Designing a minibinder for phosphomevalonate kinase

The binder covered a largely helical surface of phosphomevalonate kinase from Podoplea, where exposed leucine and aromatic side chains lay among charged ones. All structures and outcomes described here were computational predictions, untested by experiment.

Target sequence: MPKIIYLFMGKRKSGKDYITDLLESALKEKGENVRVVRLSSPIKKIYAERHDLDYEKLLSASDYKEKYRADMIEWSEELRNLDYGFFCRHAIPNEEEDNDKLIWIVSDCRRQTDIDFFEYNFPDIVRVRIKASEKTRQSRGFVFQKGIDDAESECGLDDFDGVDVEINNDNTPDISQLVNRVK

Starting binder, 73 residues: MIDLKDKKEVIEYFYEKMEELAENGTAEELEELLKELIEVVQKIYYRSFDIEYFDEFFEIYKKLKKDIKKKKQ

Here is the predicted structure of the unmutated complex.
Amino acid sequence: MPKIIYLFMGKRKSGKDYITDLLESALKEKGENVRVVRLSSPIKKIYAERHDLDYEKLLSASDYKEKYRADMIEWSEELRNLDYGFFCRHAIPNEEEDNDKLIWIVSDCRRQTDIDFFEYNFPDIVRVRIKASEKTRQSRGFVFQKGIDDAESECGLDDFDGVDVEINNDNTPDISQLVNRVK
Amino acid sequence: MIDLKDKKEVIEYFYEKMEELAENGTAEELEELLKELIEVVQKIYYRSFDIEYFDEFFEIYKKLKKDIKKKKQ
């Protein structure tokens, strides 16, 4: 069982990765053992293995990645229909890597079933939403892309109201609430 | 009754039922089998980090969806 789990959610260009990097660095500076968990990482890895594709090319922003994007999304949705926790289980530290001193930063929760998986299986959870205005996101290069920004992977937590901490990233973010959860 | 811990036996059950219903069943019967598959897989892998045989269940899932689509044509 991990010491604490941070569940991060937020739209593209909200600065979610910046905030998770800040939190990871701050906790490590305090001497904590931290693991960043990316729920999306198993999707590309498993998809590449099962379809005999080049994993590293799927990671890049290239024509190769775009060629398989729609199929990979549909494939991952079908897997979630069969087992909503499949990718979450592949993404988290296994029993040999985890202990009561390890902190998990889950960087990319995108749907209610992601939240449900962690809430059902683990006790000490902090649910964190990262927000930035549309103007701020556009200043960071956000351009609405059909098939991405209107998909469940981006809209699935729009109505989620169970957040423990909300961080506005329009200006200088304050992560002290997150750091102070660790004793 | 089938022991859910014997994943091979569970897989064989679904293949046998799927093949019978694909030939002689209705789309509704196949849809009920798909619902059963989802419930069983969730019970098998509930709180389990062991994913052995998960790919076999996913192949059954995909084939059931294809067979349902054929029956509705």

At the outset, Leu37, Ile38 and Val41 in the binder's second helix and Phe54, Phe58 and Tyr61 in its third gathered around target Leu82. Binder Asp55 and Lys65 formed salt bridges with target Arg50 and Glu78, respectively. Each design mutated the parent sequence, meaning the best binder up to that point.

1. Judged against the parent sequence, phenylalanine 54 to leucine conferred no predicted change in binding. In the third helix, the phenylalanine had rested against target Leu79, Leu82, Asp83 and Phe86. Leucine reached only Leu79 and Phe86, suggesting that the full ring was dispensable. The parent was kept.

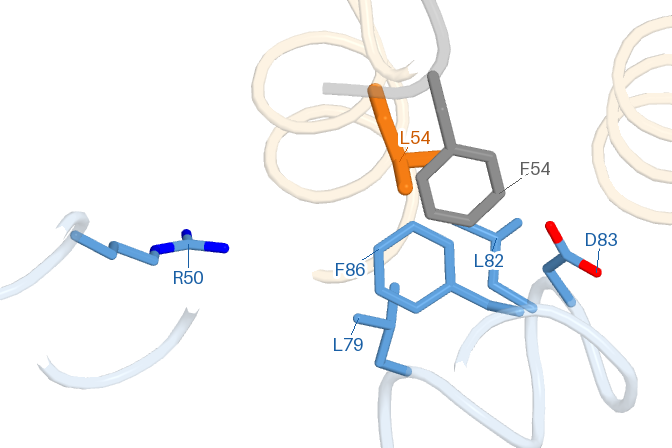
Phenylalanine 54 to leucine near target Leu79, Leu82 and Phe86, with the old side chain gray, the new one orange and target residues blue. The close-ups each come from a single predicted structure, whose polar contacts are dashed; the text counts only contacts that most of the models share.

2. With phenylalanine 54 to aspartate, the target was predicted to be engaged about as well as before. Aspartate made no lasting contact, but the binder shifted, bringing its Phe49 against target Asn121 and Phe122 and its Asp50 into a backbone hydrogen bond with target Arg89. These contacts may have compensated. The parent stayed.

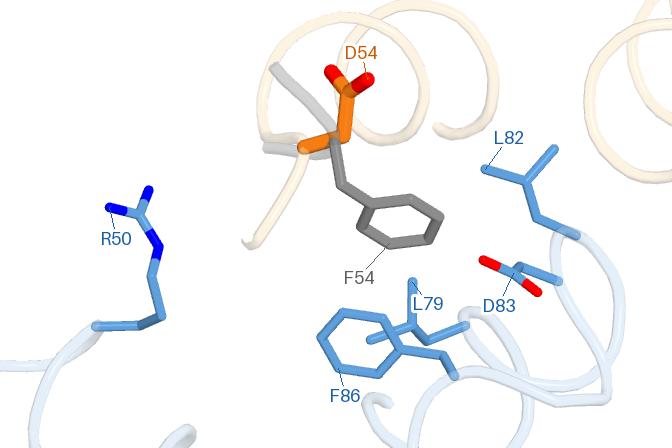
Phenylalanine 54 to aspartate, with target Leu79, Asp83 and Phe86.

3. For phenylalanine 58 to glutamate with tyrosine 61 to asparagine, the prediction was a large loss of affinity, and the pair was dropped. Both third-helix rings had covered target Leu82, and no reliable binding position emerged without them. Polar replacements probably suited that leucine poorly, and glutamate may have repelled target Glu78.

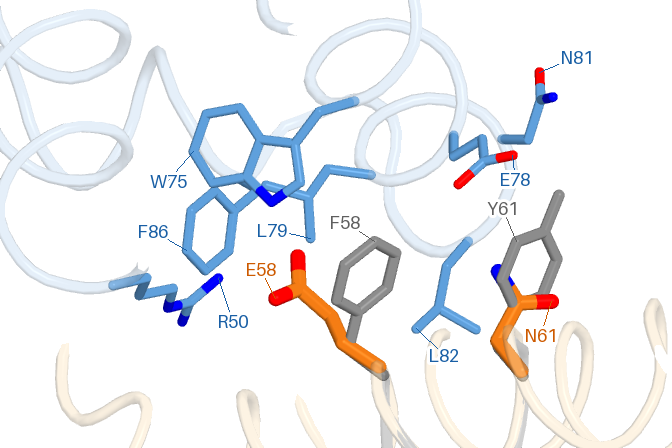
Phenylalanine 58 to glutamate and tyrosine 61 to asparagine, overlaid on the parent's pose, with target Glu78, Leu79 and Leu82.

4. Glutamine 42 to valine with phenylalanine 57 to methionine left predicted binding essentially unchanged. In the second helix, glutamine had grazed target Leu82, whereas valine lay against target Tyr84. Position 57 remained peripheral. Although binder Phe49 also met target Phe86 and binder Tyr61 hydrogen-bonded to target Glu78, neither mutation was retained.

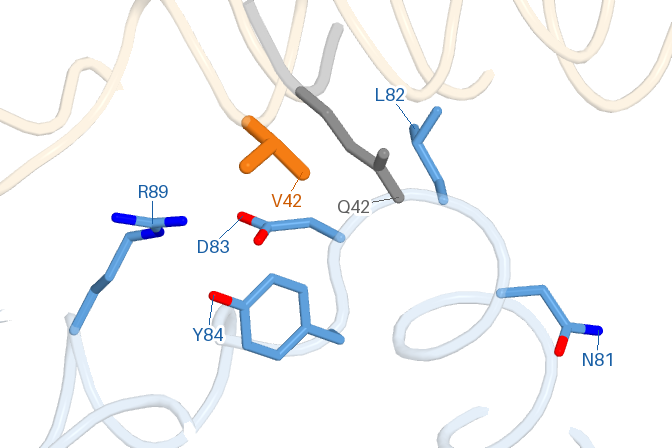
Glutamine 42 to valine, with target Leu82 and Tyr84.

5. With tyrosine 61 to phenylalanine, the modelled binder held the target as well as the parent did. Either ring lay against target Asn81 and Leu82, so the hydroxyl appeared unnecessary here. Tyrosine stayed.

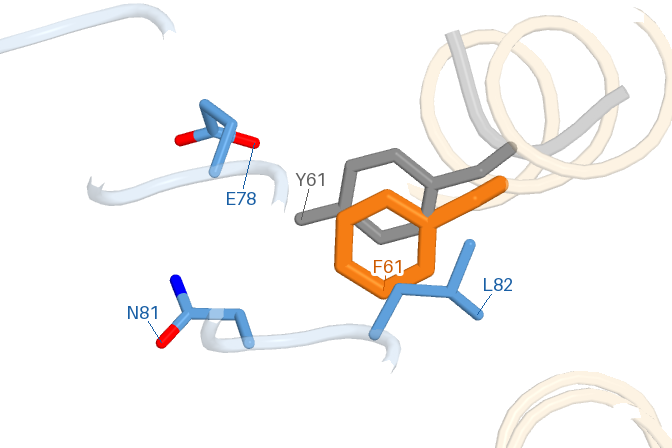
Tyrosine 61 to phenylalanine, with target Asn81 and Leu82.

6. Phenylalanine 54 to proline with tyrosine 61 to leucine gave a predicted loss of affinity and was discarded. The rings' contacts around target Leu82 gave way to an uncertain binding position. Proline may have disturbed the third helix, or leucine may have replaced the tyrosine ring poorly.

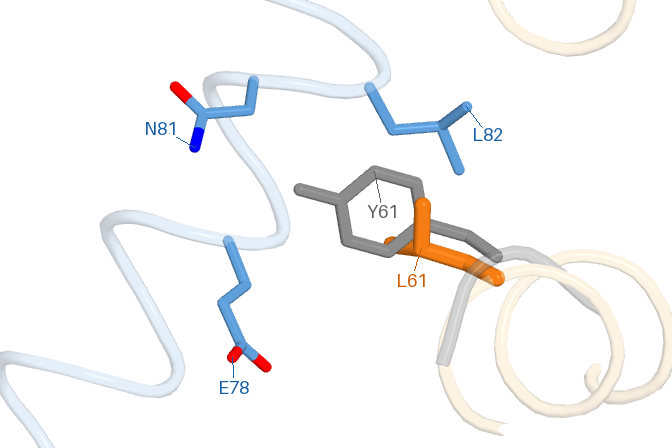
Tyrosine 61 to leucine, overlaid on the parent's pose, with target Asn81 and Leu82.

7. Compared with the parent, serine 48 to tyrosine with phenylalanine 49 to aspartate made no appreciable difference to predicted binding. Both original loop residues had only brushed the target. Tyrosine settled against target Arg89, Ile92 and Asn94, while aspartate found no stable partner. The parent was unchanged.

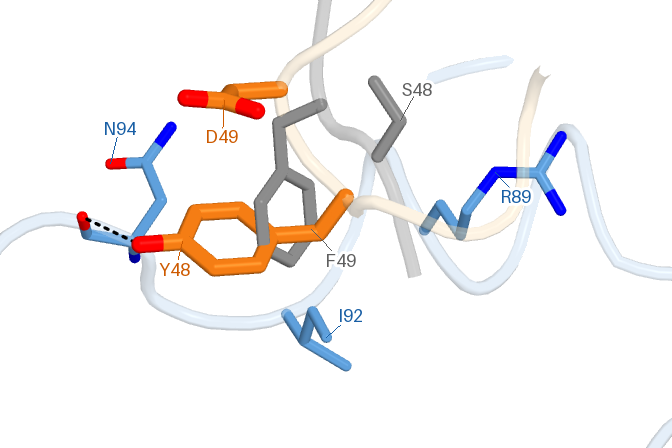
Serine 48 to tyrosine and phenylalanine 49 to aspartate, with the parent overlaid on the new pose, near target Arg89, Ile92 and Asn94.

8. With phenylalanine 49 to proline and isoleucine 51 to glutamate, the target was predicted to be engaged better. In the loop, isoleucine had scarcely reached target His90, but glutamate lay against it and formed a hydrogen bond. Proline made little contact, though it may have stiffened the loop, and binder Tyr45 gained contact with target Arg89. Their contributions could not be separated, and both mutations entered the parent sequence.

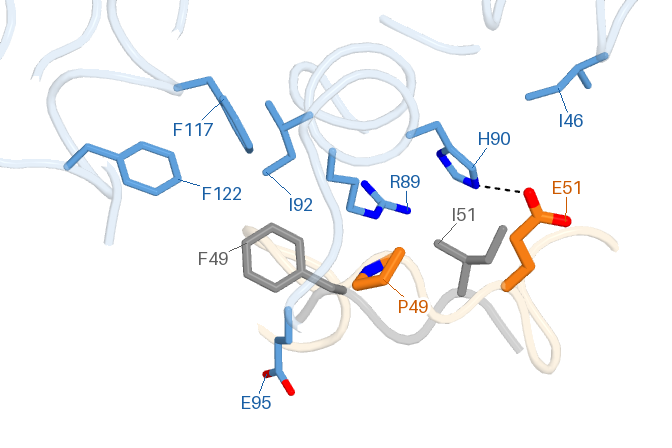
Phenylalanine 49 to proline and isoleucine 51 to glutamate, with target Arg89 and His90.

9. For glutamine 42 to methionine with phenylalanine 58 to asparagine, predicted affinity fell sharply. Glutamine had touched target Tyr84, and the ring had covered target Glu78, Leu79 and Leu82. The mutant had no dependable placement and was dropped. As in design 3, a polar residue at 58 was a plausible cause, though not an isolated one.

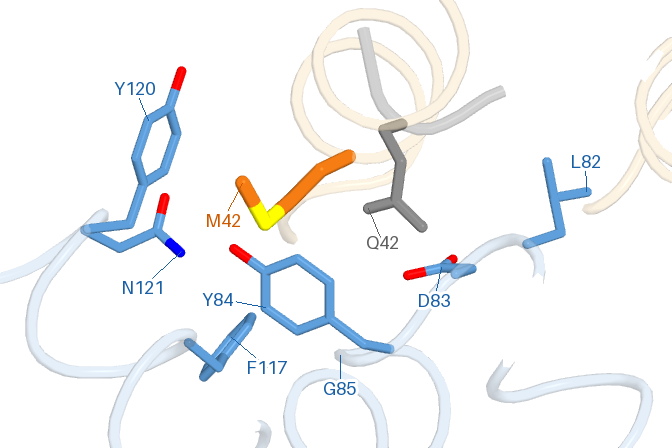
Glutamine 42 to methionine, with target Leu82 and Tyr84.

10. Tyrosine 45 to aspartate with tyrosine 61 to glutamine greatly diminished predicted binding. Binder Tyr45, in the second helix, had leaned on target Arg89 and made a backbone hydrogen bond to it. Binder Tyr61 had hydrogen-bonded to target Glu78 and covered Asn81 and Leu82. No convincing complex formed, perhaps for lack of those broad rings, and the parent stayed.

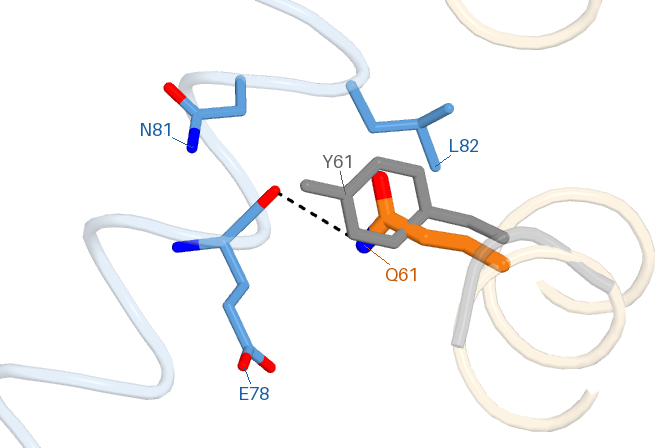
Tyrosine 61 to glutamine, with target Glu78, Asn81 and Leu82.

11. With phenylalanine 54 to glutamine, the model engaged the target better than the parent did. Glutamine gave up packing against target Leu79 and Leu82, kept Phe86, and hydrogen-bonded to Arg50 and Asp83. An amide both accepts and donates hydrogen bonds, which probably suited these opposite charges. Binder Tyr46 also gained contact with target Tyr120, while binder Asp55 lost its salt bridge to target Arg50. The mutation was carried forward.

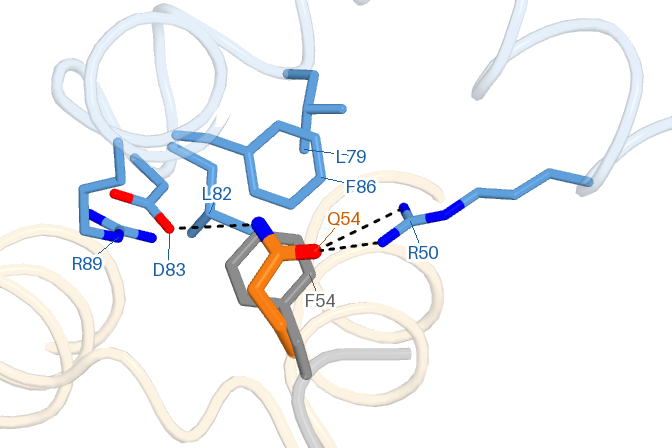
Phenylalanine 54 to glutamine, with target Arg50, Asp83 and Phe86.

12. For isoleucine 38 to serine, the predicted outcome was a loss of affinity. This second-helix isoleucine had rested on target Leu82, whereas serine merely skimmed target Tyr84. The binder shifted and made new contacts, but its Leu37 and Val41 also left Leu82. Hydrophobic bulk at 38 seemed to seat the helix, and isoleucine was kept.

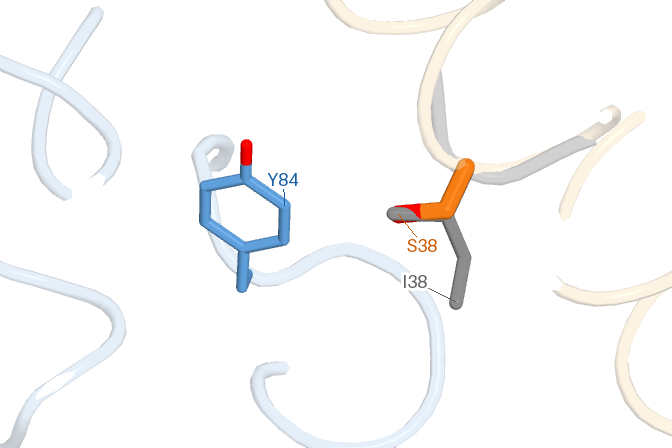
Isoleucine 38 to serine, with the parent overlaid on the new pose, near target Tyr84.

13. Judged against the parent, glutamine 42 to asparagine with aspartate 55 to asparagine improved predicted binding. The shorter amide at 42 kept contact with target Tyr84 and added hydrogen bonds to the backbone of Leu82 and Tyr84. In the third helix, Asn55 hydrogen-bonded to target Arg50, which aspartate had by then hardly reached. Binder Ile38 also met target Tyr84. Either mutation may have helped, and both joined the parent sequence.

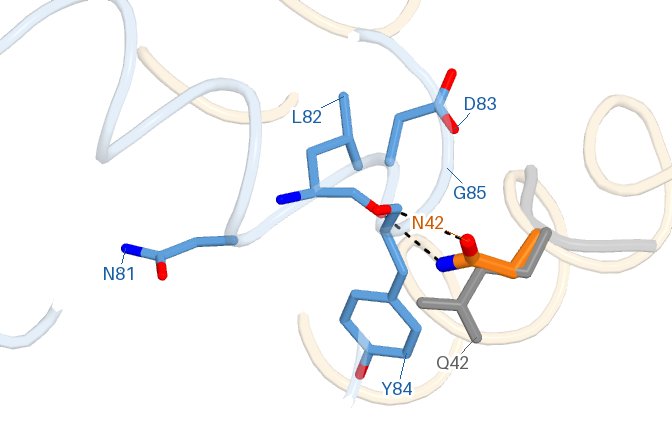
Glutamine 42 to asparagine, with target Leu82 and Tyr84.

14. With asparagine 42 to aspartate and tyrosine 45 to histidine, predicted engagement was far worse. Aspartate lost the hydrogen bonds to the backbone of target Leu82 and Tyr84, possibly because it lacked the amide's donor group. Histidine did not preserve the backbone hydrogen bond to target Arg89. Both were discarded.

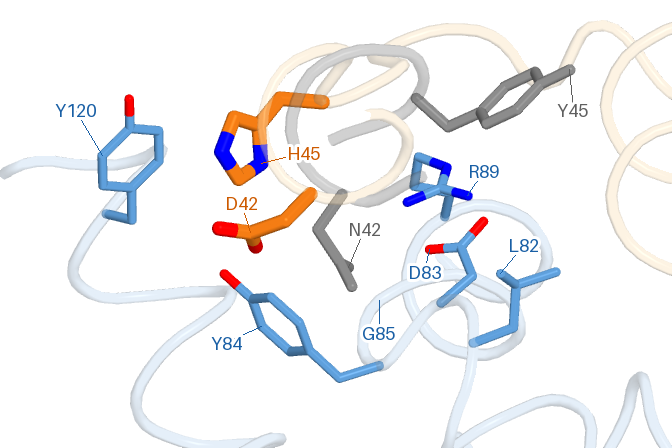
Asparagine 42 to aspartate and tyrosine 45 to histidine, with target Leu82, Tyr84 and Arg89.

15. Asparagine 42 to glutamine with glutamine 54 to tyrosine brought a large predicted loss of affinity. Glutamine still touched target Tyr84 but lacked the backbone hydrogen bonds. Tyrosine packed against target Leu79 and Phe86 and hydrogen-bonded to Asp83, but not to Arg50. The pair, which was not retained, apparently undid part of the gains of designs 11 and 13.

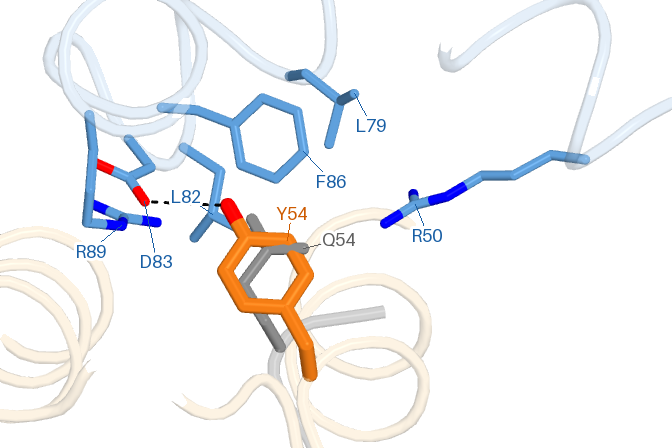
Glutamine 54 to tyrosine, with target Arg50, Asp83 and Phe86.

16. Relative to the parent, isoleucine 38 to aspartate with serine 48 to lysine greatly weakened predicted binding. Lysine formed a salt bridge with target Glu95, but aspartate kept only target Tyr84 and lost Leu82. The binder shifted, and its Leu37 and Val41 again left Leu82. The resemblance to design 12 pointed to position 38, and the parent stood.

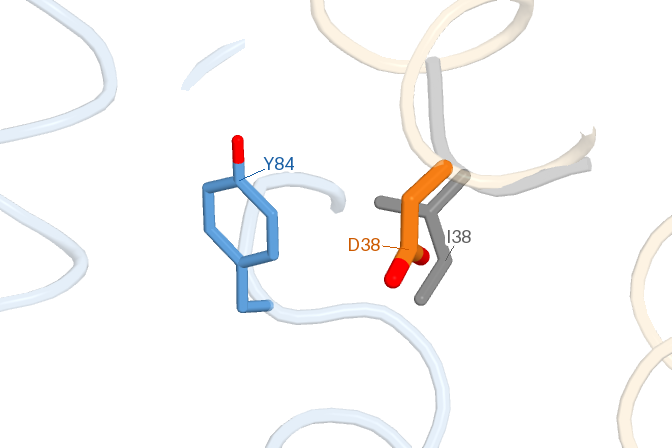
Isoleucine 38 to aspartate, with the parent overlaid on the new pose, near target Tyr84.

17. With serine 48 to arginine and phenylalanine 58 to tyrosine, the target was predicted to be held about equally well. Tyrosine preserved the ring's contacts with target Trp75, Glu78, Leu79 and Leu82. Arginine, replacing a nearly idle serine, formed salt bridges with target Glu95 and Asp98. The contacts did not explain the lack of benefit, and neither mutation was kept.

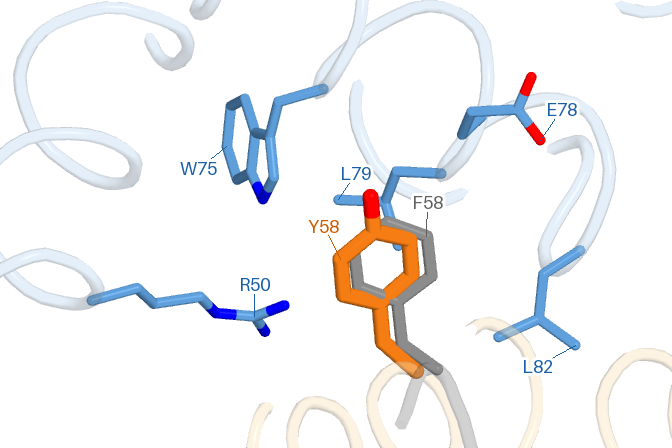
Phenylalanine 58 to tyrosine, with target Trp75, Glu78, Leu79 and Leu82.

18. For glutamate 51 to alanine with phenylalanine 58 to leucine, the prediction was a steep loss of affinity. Alanine gave up a salt bridge to target Arg89 and a hydrogen bond to His90. Leucine retained target Glu78 and Leu82 but missed Trp75 and Leu79, while binder Tyr61 and Lys65 lost their polar links to Glu78. Either smaller side chain could have been responsible, and both were dropped.

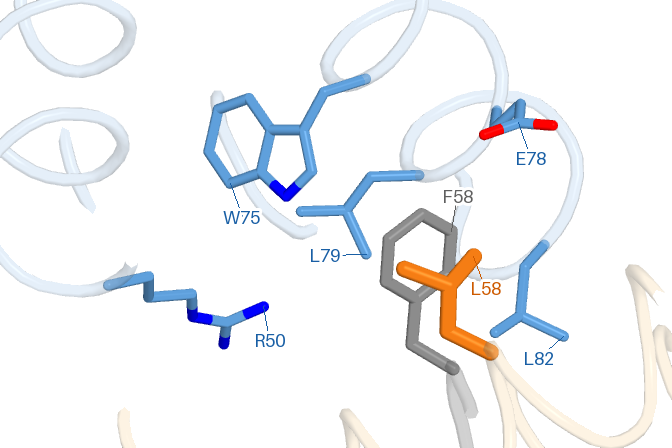
Phenylalanine 58 to leucine, with target Trp75, Glu78, Leu79 and Leu82.

Design 13 was the best overall, with a confidently modelled interface and far better predicted binding than the starting binder. It carried Asn42, Pro49, Glu51, Gln54 and Asn55.

Final binder: MIDLKDKKEVIEYFYEKMEELAENGTAEELEELLKELIEVVNKIYYRSPDEEYQNEFFEIYKKLKKDIKKKKQ

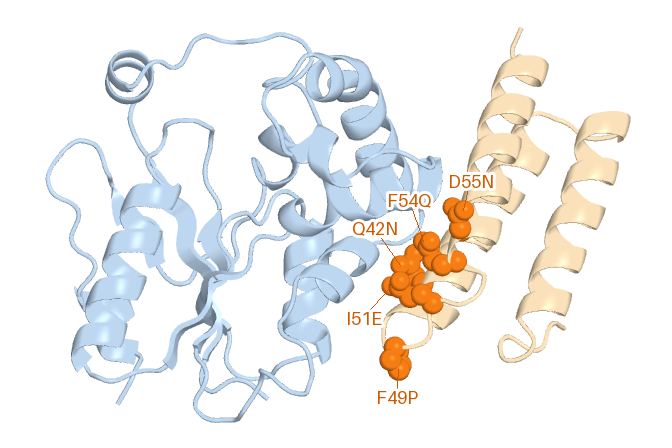
The final complex, with the target pale blue, the binder pale orange and side chains that differ from the start as orange spheres.

The predictions favored a hydrophobic center around target Leu82, supplied by binder Leu37, Ile38 and Val41 and by aromatic rings at 58 and 61, where phenylalanine and tyrosine both served. Around it, they favored well-placed polar groups on the binder: Asn42 for the backbone of target Leu82 and Tyr84, Glu51 for Arg89 and His90, Gln54 between Arg50 and Asp83, and Asn55 for Arg50. Binder Lys65 paired with target Glu78, while binder Tyr45, Tyr46 and Arg47 extended the interface toward target Arg89, Phe117 and Tyr120.

The predictions argued against small polar residues at binder position 38 and against removing the rings at 45, 58 or 61, although those rings were removed only in double mutants. Extra contacts from position 48 brought no evident predicted benefit.